Mutational analysis of an antibody Fv designed against a CZB domain-containing protein

The target was a CZB domain-containing protein from Pseudomonas, with the sequence: MSTVAEGSASVSALRSFCELAKLDHLIYKFRVYKVLFGVSQERGSDFTDHTHCRLGKWYREGDGALHYAHLAGYKDIDAPHAAVHRCAFDAIDAHASGDTAAMLKAVAEMESASLAVQEGLERVVASGEQSPSLLQRRRESEAQSR

The starting Fv, numbered sequentially along each chain, was: VH: QVQLQESGPGLVKPSETLSLTCTVSGFGKPLEEWHWVRQAPGKGLEWLGVINDRGETEYNTPFTSRLTISVDTSKNQFSLKLSSVTAADTAVYYCARDYLWVIDHWGQGTLVTVSS VL: EIVLTQSPDFQSVTPKEKVTITCRASQSVGYSLHWYQQKPDQSPKLLIKHAAELVSGIPSRFSGSGSGTDFTLTINSLEAEDAATYYCQQDKEDPYTFGQGTKLEIK

Computed backbone of the complex, before any changes:
Amino acid sequence: MSTVAEGSASVSALRSFCELAKLDHLIYKFRVYKVLFGVSQERGSDFTDHTHCRLGKWYREGDGALHYAHLAGYKDIDAPHAAVHRCAFDAIDAHASGDTAAMLKAVAEMESASLAVQEGLERVVASGEQSPSLLQRRRESEAQSR
Amino acid sequence: QVQLQESGPGLVKPSETLSLTCTVSGFGKPLEEWHWVRQAPGKGLEWLGVINDRGETEYNTPFTSRLTISVDTSKNQFSLKLSSVTAADTAVYYCARDYLWVIDHWGQGTLVTVSS
Amino acid sequence: EIVLTQSPDFQSVTPKEKVTITCRASQSVGYSLHWYQQKPDQSPKLLIKHAAELVSGIPSRFSGSGSGTDFTLTINSLEAEDAATYYCQQDKEDPYTFGQGTKLEIK
Repeated sequence: MSTVAEGSASVSALRSFCELAKLDHLIYKFRVYKVLFGVSQERGSDFTDHTHCRLGKWYREGDGALHYAHLAGYKDIDAPHAAVHRCAFDAIDAHASGDTAAMLKAVAEMESASLAVQEGLERVVASGEQSPSLLQRRRESEAQSR
Repeated sequence: QVQLQESGPGLVKPSETLSLTCTVSGFGKPLEEWHWVRQAPGKGLEWLGVINDRGETEYNTPFTSRLTISVDTSKNQFSLKLSSVTAADTAVYYCARDYLWVIDHWGQGTLVTVSS
Repeated sequence: EIVLTQSPDFQSVTPKEKVTITCRASQSVGYSLHWYQQKPDQSPKLLIKHAAELVSGIPSRFSGSGSGTDFTLTINSLEAEDAATYYCQQDKEDPYTFGQGTKLEIK
């Protein structure tokens, strides 16, 4: 298989994961909003922190850490990703205690952090799309780690 | 539990090369990097540079002509050499581990005095 | 180079009171701002990572907030053992830089 074909397949996989991660966090935020509007009975304990969601696992232990960590934008994802989950907890706690001002502040911070995550993911994908040869170092050790 | 320990001479003559080694508990985790930071007596912290286990480095601008950081993964060590030292280089030198984009562990530090 | 300016430089504080330390960056560092505690003759110790993430094992009286250029470290009920120098540090871009430090003493 040619080097160009391998790079293109890796960029497609990276783009697909990026879109899945965005969708996961959109659904996560909808679950938060359902609690805040009184439509859901979920509590803070029903929500994961940023290390246990699909993006978090990919980032810390999965293909992200192993294959994409050198791409521009990668470093920029982690802190705002943690902030999305932390601010979600804060919003739910503030809602439960009746503190509307704190709840609204937490929601605003959650949305700002969510935008930063999306921007970081797009930078990583753009880096791979501009330089597909950077993705040639696919997972040659994957079979050994089993 | 990560461990870091600095070693090297505590006294260096002006114009000579300061040489330190940090022995670590191990290399190989993804998203790990290794730093040198110093602190002059009574002063704040100053970042010197960073290295990964592949030997790729980045140095603070004032030190680019004098500083070399290197790694020997077979010995679980990374090292600092700072050439042409003066009294201004007298400081406590720390090695430190960076994991997941933050320095989370520090060695105990070693004082290096530059004096005739 | 990103300059971090802490305020205050020094504060003498009564136990049990709330302490607030600020760090201002000369340009945005996003969430790439960390807080360290350094006691006399000891190495720095990480307290807060990525602006607001409390490190495991650090007492819950410590908290961090902020993003971009303005950051705050808060100690809600000061204990005697919290007498130390506190540093903010950014790693958004090279070179990594530290604030000048804030020394807390007990009255």

All structures and binding outcomes described here were computed, not measured.

The first design carried VL Y31D, replacing a CDR-L1 tyrosine that lay against target A79, P80 and A83. When this mutation was introduced, the predicted complex was far weaker, and the starting Fv remained the running best. No reliable binding mode emerged. Aspartate probably suited this nonpolar helical patch poorly, as it covers little surface and is costly to remove from water.

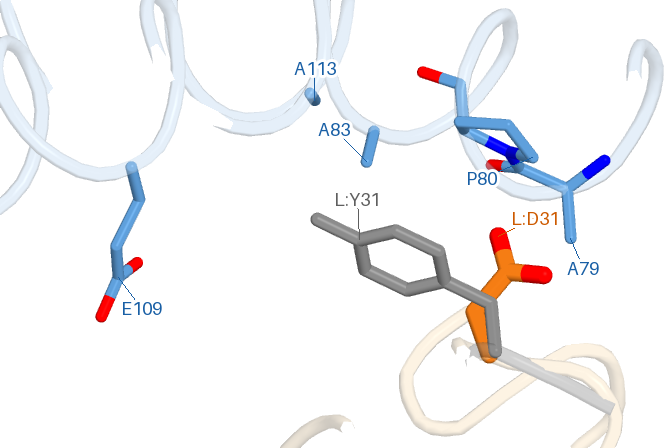
VL Y31D overlaid on the earlier pose near target A79, P80 and A83, with the old side chain gray, the new one orange and target residues blue. Each close-up shows one of several predicted models, with close polar atoms joined by dashes; the description keeps to bonds found in a majority of the models.

The next design combined VH L31I in CDR-H1 with VH L100Y in CDR-H3, where the leucines touched target A65 and R60, respectively. Predicted affinity worsened sharply, and neither mutation was kept. The Fv could not be placed with confidence, so the effect of altered branching at VH 31 could not be separated here from that of added bulk at VH 100.

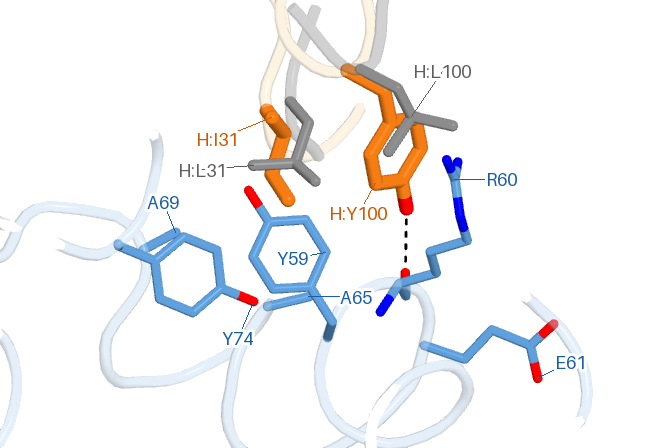
VH L31I and VH L100Y with target Y59, R60, E61, A65, A69 and Y74.

VH W101D was paired with VL K92Y. The CDR-H3 tryptophan had contacted target Y59, Y74 and K75, hydrogen bonding to Y59, while the CDR-L3 lysine formed a salt bridge with target D76. Modelled with the target, this variant appeared to be a much weaker binder and was dropped. Its pose was uncertain. Loss of the aromatic surface, the charge pair or both could have been responsible.

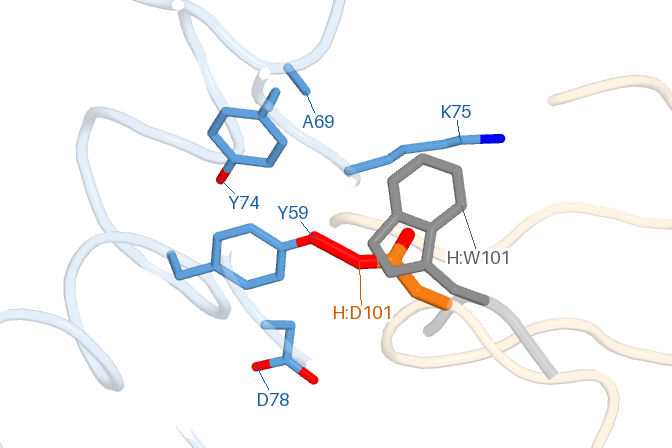
VH W101D with target Y59, A69, Y74, K75 and D78.

VH L31I was then combined with VH W101Y, changing the leucine beside target A65 and the tryptophan against target Y59, Y74 and K75. Computed binding stayed about level, and the running best was unchanged. The isoleucine reached target A69 and Y74 as well as A65, and the tyrosine preserved the tryptophan's packing without its hydrogen bond. Elsewhere, VL E53 came near the similarly charged target D78. Tyrosine seemed an adequate aromatic substitute here, although gains and losses may have cancelled.

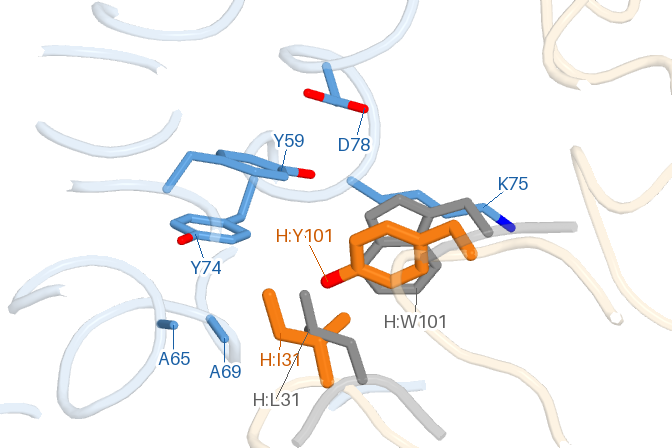
VH W101Y and VH L31I with target Y59, A65, A69, Y74, K75 and D78.

Another design joined VH L100K, at the leucine touching target R60, with VL E53V, at a CDR-L2 glutamate resting on target A82. Together they seemed to diminish predicted affinity greatly and were discarded. No dependable complex was obtained. Lysine may have been repelled by target R60, but a contribution from the valine could not be excluded.

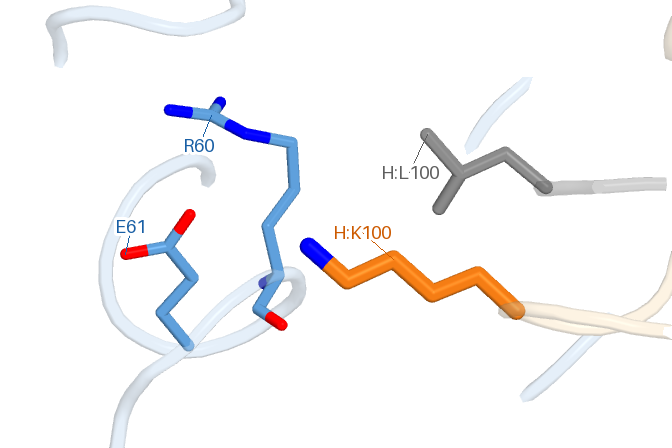
VH L100K with target R60 and E61.

VL E53F changed only the glutamate next to target A82. With phenylalanine in place, the modelled complex was weaker, so glutamate was retained. The ring lay against target A82, A83 and R86. In addition, VH L31 met target Y59, while target R139 gained a salt bridge with VH E33 and a contact with VH E56. These added contacts did not explain the decline.

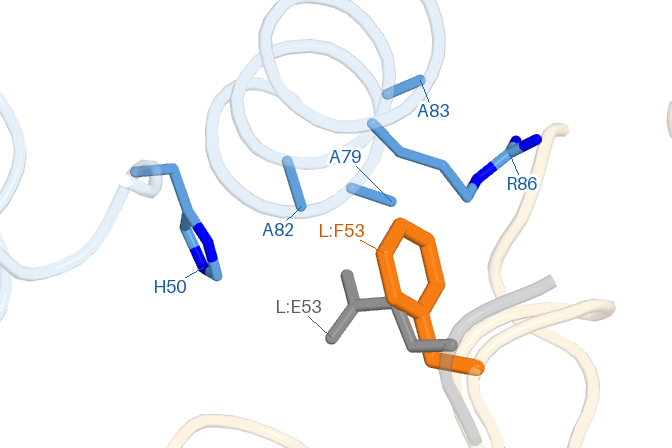
VL E53F with target H50, A79, A82, A83 and R86.

VL E93D shortened a CDR-L3 residue that had no persistent contact with the target. Predicted affinity was maintained, and the mutation was not carried forward. Aspartate likewise stayed clear of the target, so a change that preserved the charge presumably had little to disturb.

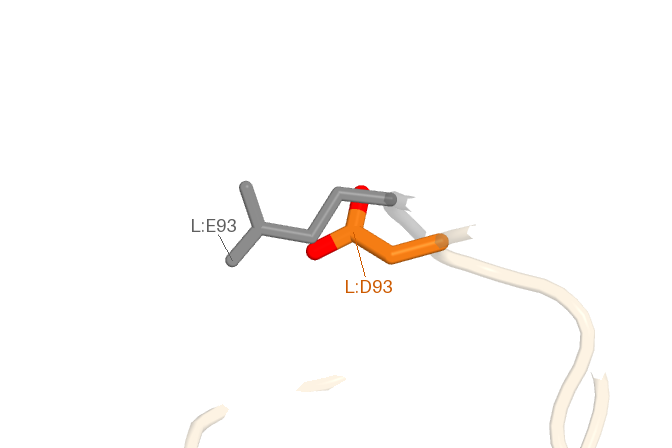
VL E93D, with no target residue near enough to be drawn.

VH L100Y was next made alone, at the leucine that leaned on target R60. In the model this variant was a far weaker binder, and it was rejected. It had no well-defined pose. The mutation was thus sufficient to account for the earlier loss with VH L31I, possibly because the space beside target R60 could not accommodate a long, rigid ring.

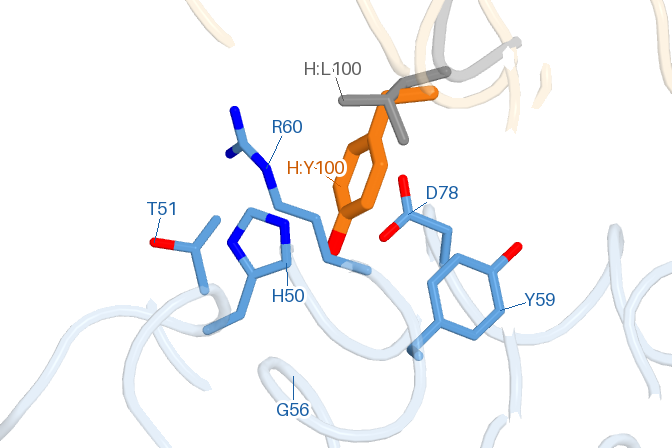
VH L100Y with target H50, T51, G56, Y59, R60 and D78.

VH L31I was also made alone, at the leucine contacting target A65. Predicted binding hardly moved, leaving the starting Fv as the running best. The pose shifted, and isoleucine again touched target A65, A69 and Y74. Either aliphatic side chain apparently served, which also suggested that VH W101Y had been close to neutral in the earlier pair.

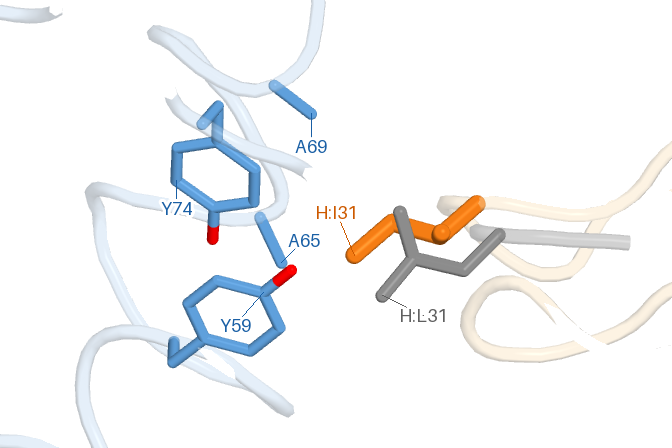
VH L31I with target Y59, A65, A69 and Y74.

VH P30L replaced the neighbouring CDR-H1 proline, which also sat against target A65. The mutation appeared to enhance predicted affinity, and this design became the running best. Leucine kept that contact and extended to target L66 as the pose shifted. Its longer hydrophobic side chain probably covered this nonpolar stretch of helix more fully, although release of the proline's backbone constraint may also have helped.

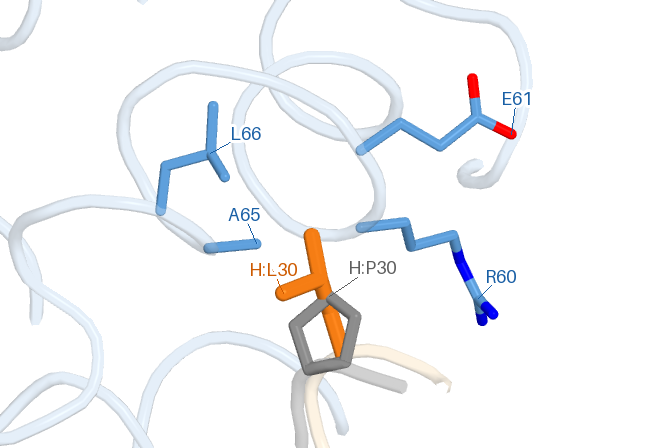
VH P30L with target R60, E61, A65 and L66.

On that background, VH E58R was introduced with VL D91E. The CDR-H2 glutamate had no regular target partner, whereas the CDR-L3 aspartate touched target K75 and made a backbone hydrogen bond with it. With both mutations present, the predicted complex was tighter, and both joined VH P30L in the running best. The pose shifted, VL E91 kept the backbone hydrogen bond, and VH L100 gained contact with target Y59. VH R58 lay near target K75, a pairing of positive charges that offered no obvious benefit. The longer glutamate may have suited that lysine better, but neither mutation was tested alone.

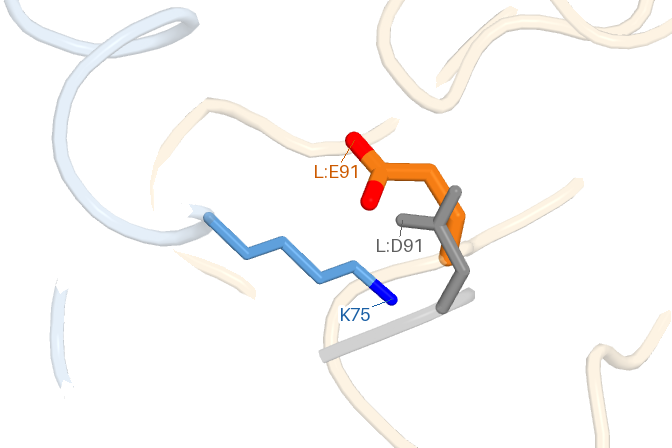
VL D91E with target K75.

VH W101F was then combined with VL Y31G. In the running best, the tryptophan lay against target Y59, Y74 and K75, and the tyrosine covered target A79, P80 and A83. Computed affinity fell steeply, and the pair was set aside. The Fv adopted a different pose, with VH F101 on target E109 and VL G31 only grazing target D90. Shrinking both side chains probably removed packing that had held the original orientation.

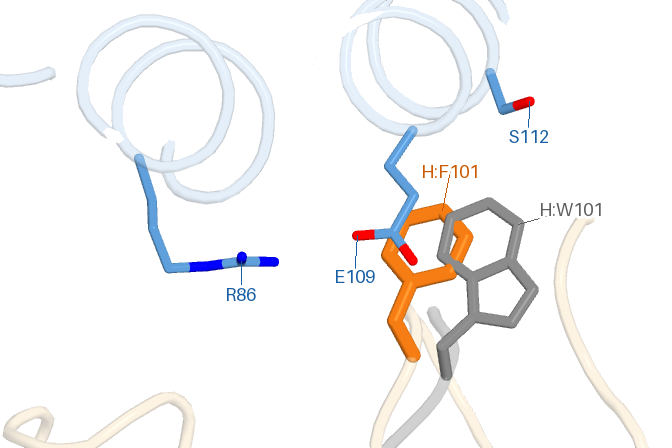
VH W101F with target R86, E109 and S112, the earlier binder superimposed on the new pose.

VL Y31W enlarged the aromatic residue over target A79, P80 and A83. The modelled variant appeared to be a stronger binder, and the mutation was added to the running best. Tryptophan retained those contacts, reached target E109, S112 and A113, and hydrogen bonded to E109. The indole seemed to bridge neighbouring helical segments, where small side chains left room for a broad ring and the glutamate could accept a bond from its NH. This fitted the losses in designs with aspartate or glycine here.

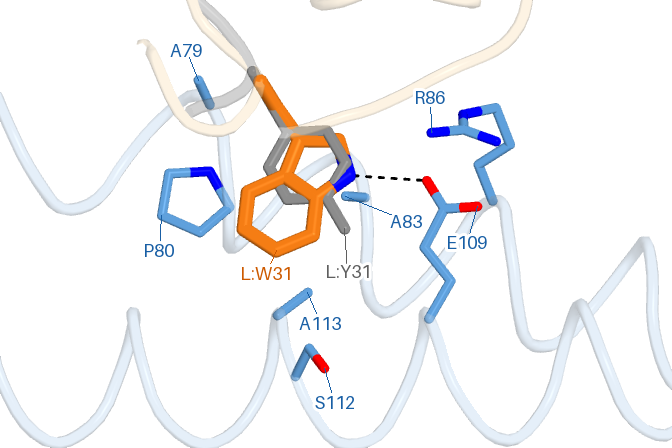
VL Y31W with target A79, P80, A83, R86, E109, S112 and A113.

VL H50N altered a CDR-L2 histidine in contact with target A79 and A82. Binding was predicted to hold steady, and histidine stayed in the running best. Asparagine touched only target A79, suggesting that the histidine's contact with target A82 contributed little.

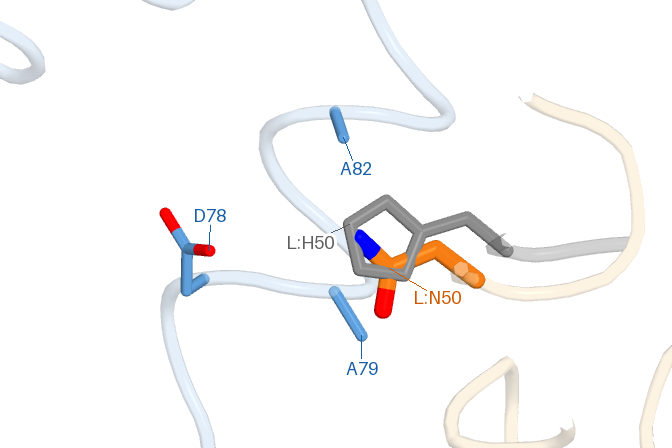
VL H50N with target D78, A79 and A82.

VH L31G was paired with VH N52D. By this stage the leucine contacted target Y59, A65 and Y74, while the CDR-H2 asparagine had no lasting target contact. The mutations seemed to reduce predicted affinity severely and were not kept. Neither new residue engaged the target, and VH W101 lost its hydrogen bond to target Y59. Removing the leucine's hydrophobic packing and loosening its loop was a plausible cause, though the added negative charge was not separately examined.

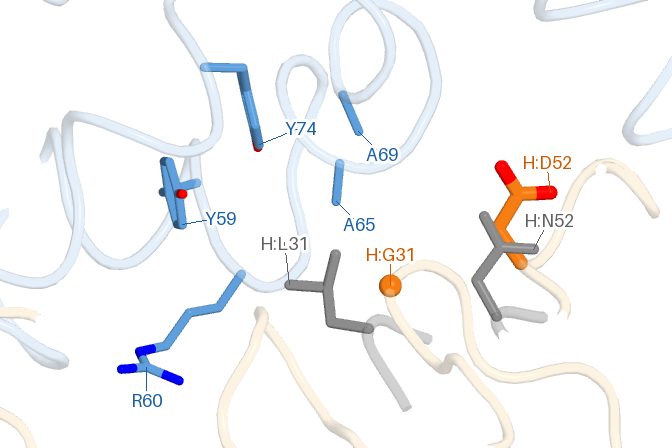
VH L31G and VH N52D with target Y59, R60, A65, A69 and Y74.

VH W101F was made alone, replacing a tryptophan that now hydrogen bonded to target Y59 and rested on target K75. When phenylalanine was introduced, the computed complex was far weaker, and tryptophan was retained. The new ring contacted target Y59, Y74 and K75 without the hydrogen bond. Across the interface, VL W31 lost its hydrogen bond to target E109 and its packing against target E109 and S112. Tyrosine had earlier been tolerated at VH 101 without bonding to target Y59, so that bond alone was an unlikely explanation. In this later background, VH W101 may have helped seat the Fv so that VL W31 could engage fully.

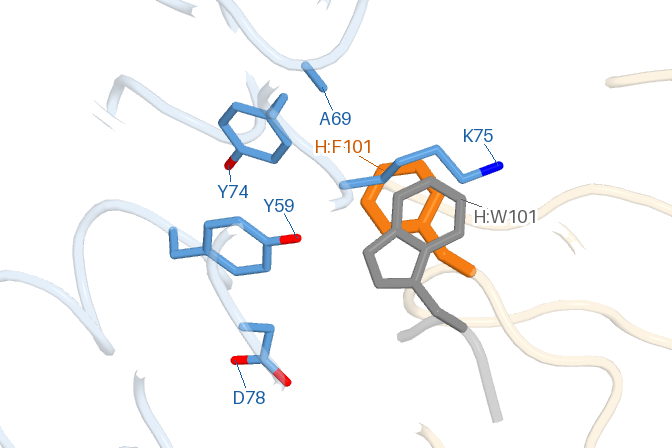
VH W101F with target Y59, A69, Y74, K75 and D78.

VL S32D changed a CDR-L1 serine that only brushed target A79. Predicted affinity worsened greatly, and the running best stood. No trustworthy pose was available to show why. A larger, charged side chain may have been hard to bury at the edge of the nonpolar patch.

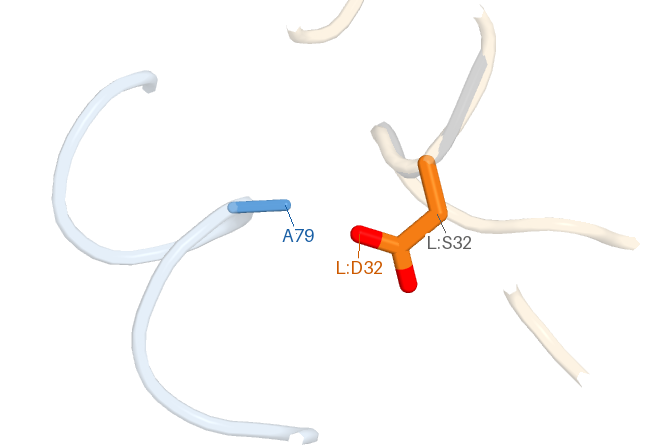
VL S32D overlaid on the earlier pose, with target A79.

The best design overall carried VH P30L, VH E58R, VL Y31W and VL D91E. Its interface was modelled with confidence, and it was predicted to bind far better than the starting Fv. Its sequence was: VH: QVQLQESGPGLVKPSETLSLTCTVSGFGKLLEEWHWVRQAPGKGLEWLGVINDRGETRYNTPFTSRLTISVDTSKNQFSLKLSSVTAADTAVYYCARDYLWVIDHWGQGTLVTVSS VL: EIVLTQSPDFQSVTPKEKVTITCRASQSVGWSLHWYQQKPDQSPKLLIKHAAELVSGIPSRFSGSGSGTDFTLTINSLEAEDAATYYCQQEKEDPYTFGQGTKLEIK

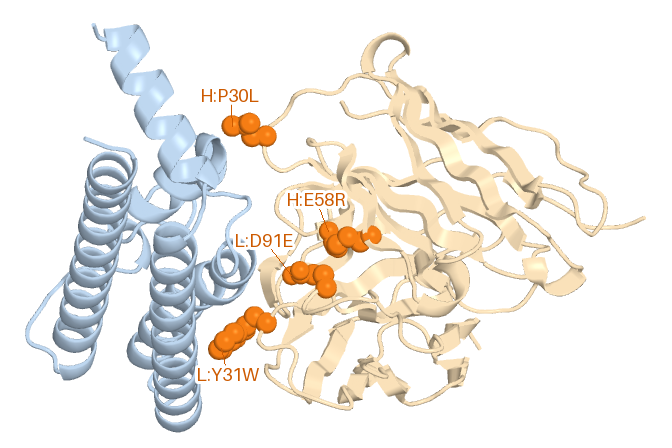
The whole final complex, with the target pale blue, the binder pale orange and side chains that differ from the start as orange spheres.

Taken together, the predictions favored hydrophobic coverage of the target's helices, anchored by a large aromatic residue on each chain. Tryptophan was preferred at VL 31, spanning target A79, P80 and A83 and the segment around target E109. VH 101 was best left as tryptophan beside target Y59 and K75, although tyrosine was tolerated in an early background. Aliphatic residues completed the surface: leucine at VH 30 against target A65 and L66, leucine or isoleucine at VH 31 near target A65 and Y74, and leucine at VH 100 against target Y59 and R60.

The favored design also matched charges around target K75 and D76. In the final model, VL E91 formed a salt bridge and a backbone hydrogen bond with target K75, VL Y96 hydrogen bonded to the same lysine, and VL K92 paired with target D76. The benefit of VL E91 was seen only together with VH R58. Modest changes were tolerated at VL 50 and VL 93. The predictions disfavored aspartate at VL 31 or VL 32, tyrosine at VH 100, and phenylalanine at VH 101 or VL 53. On the less direct evidence of paired mutations, they also argued against glycine at VH 31 or VL 31 and against placing a charge at VH 100 or VH 101.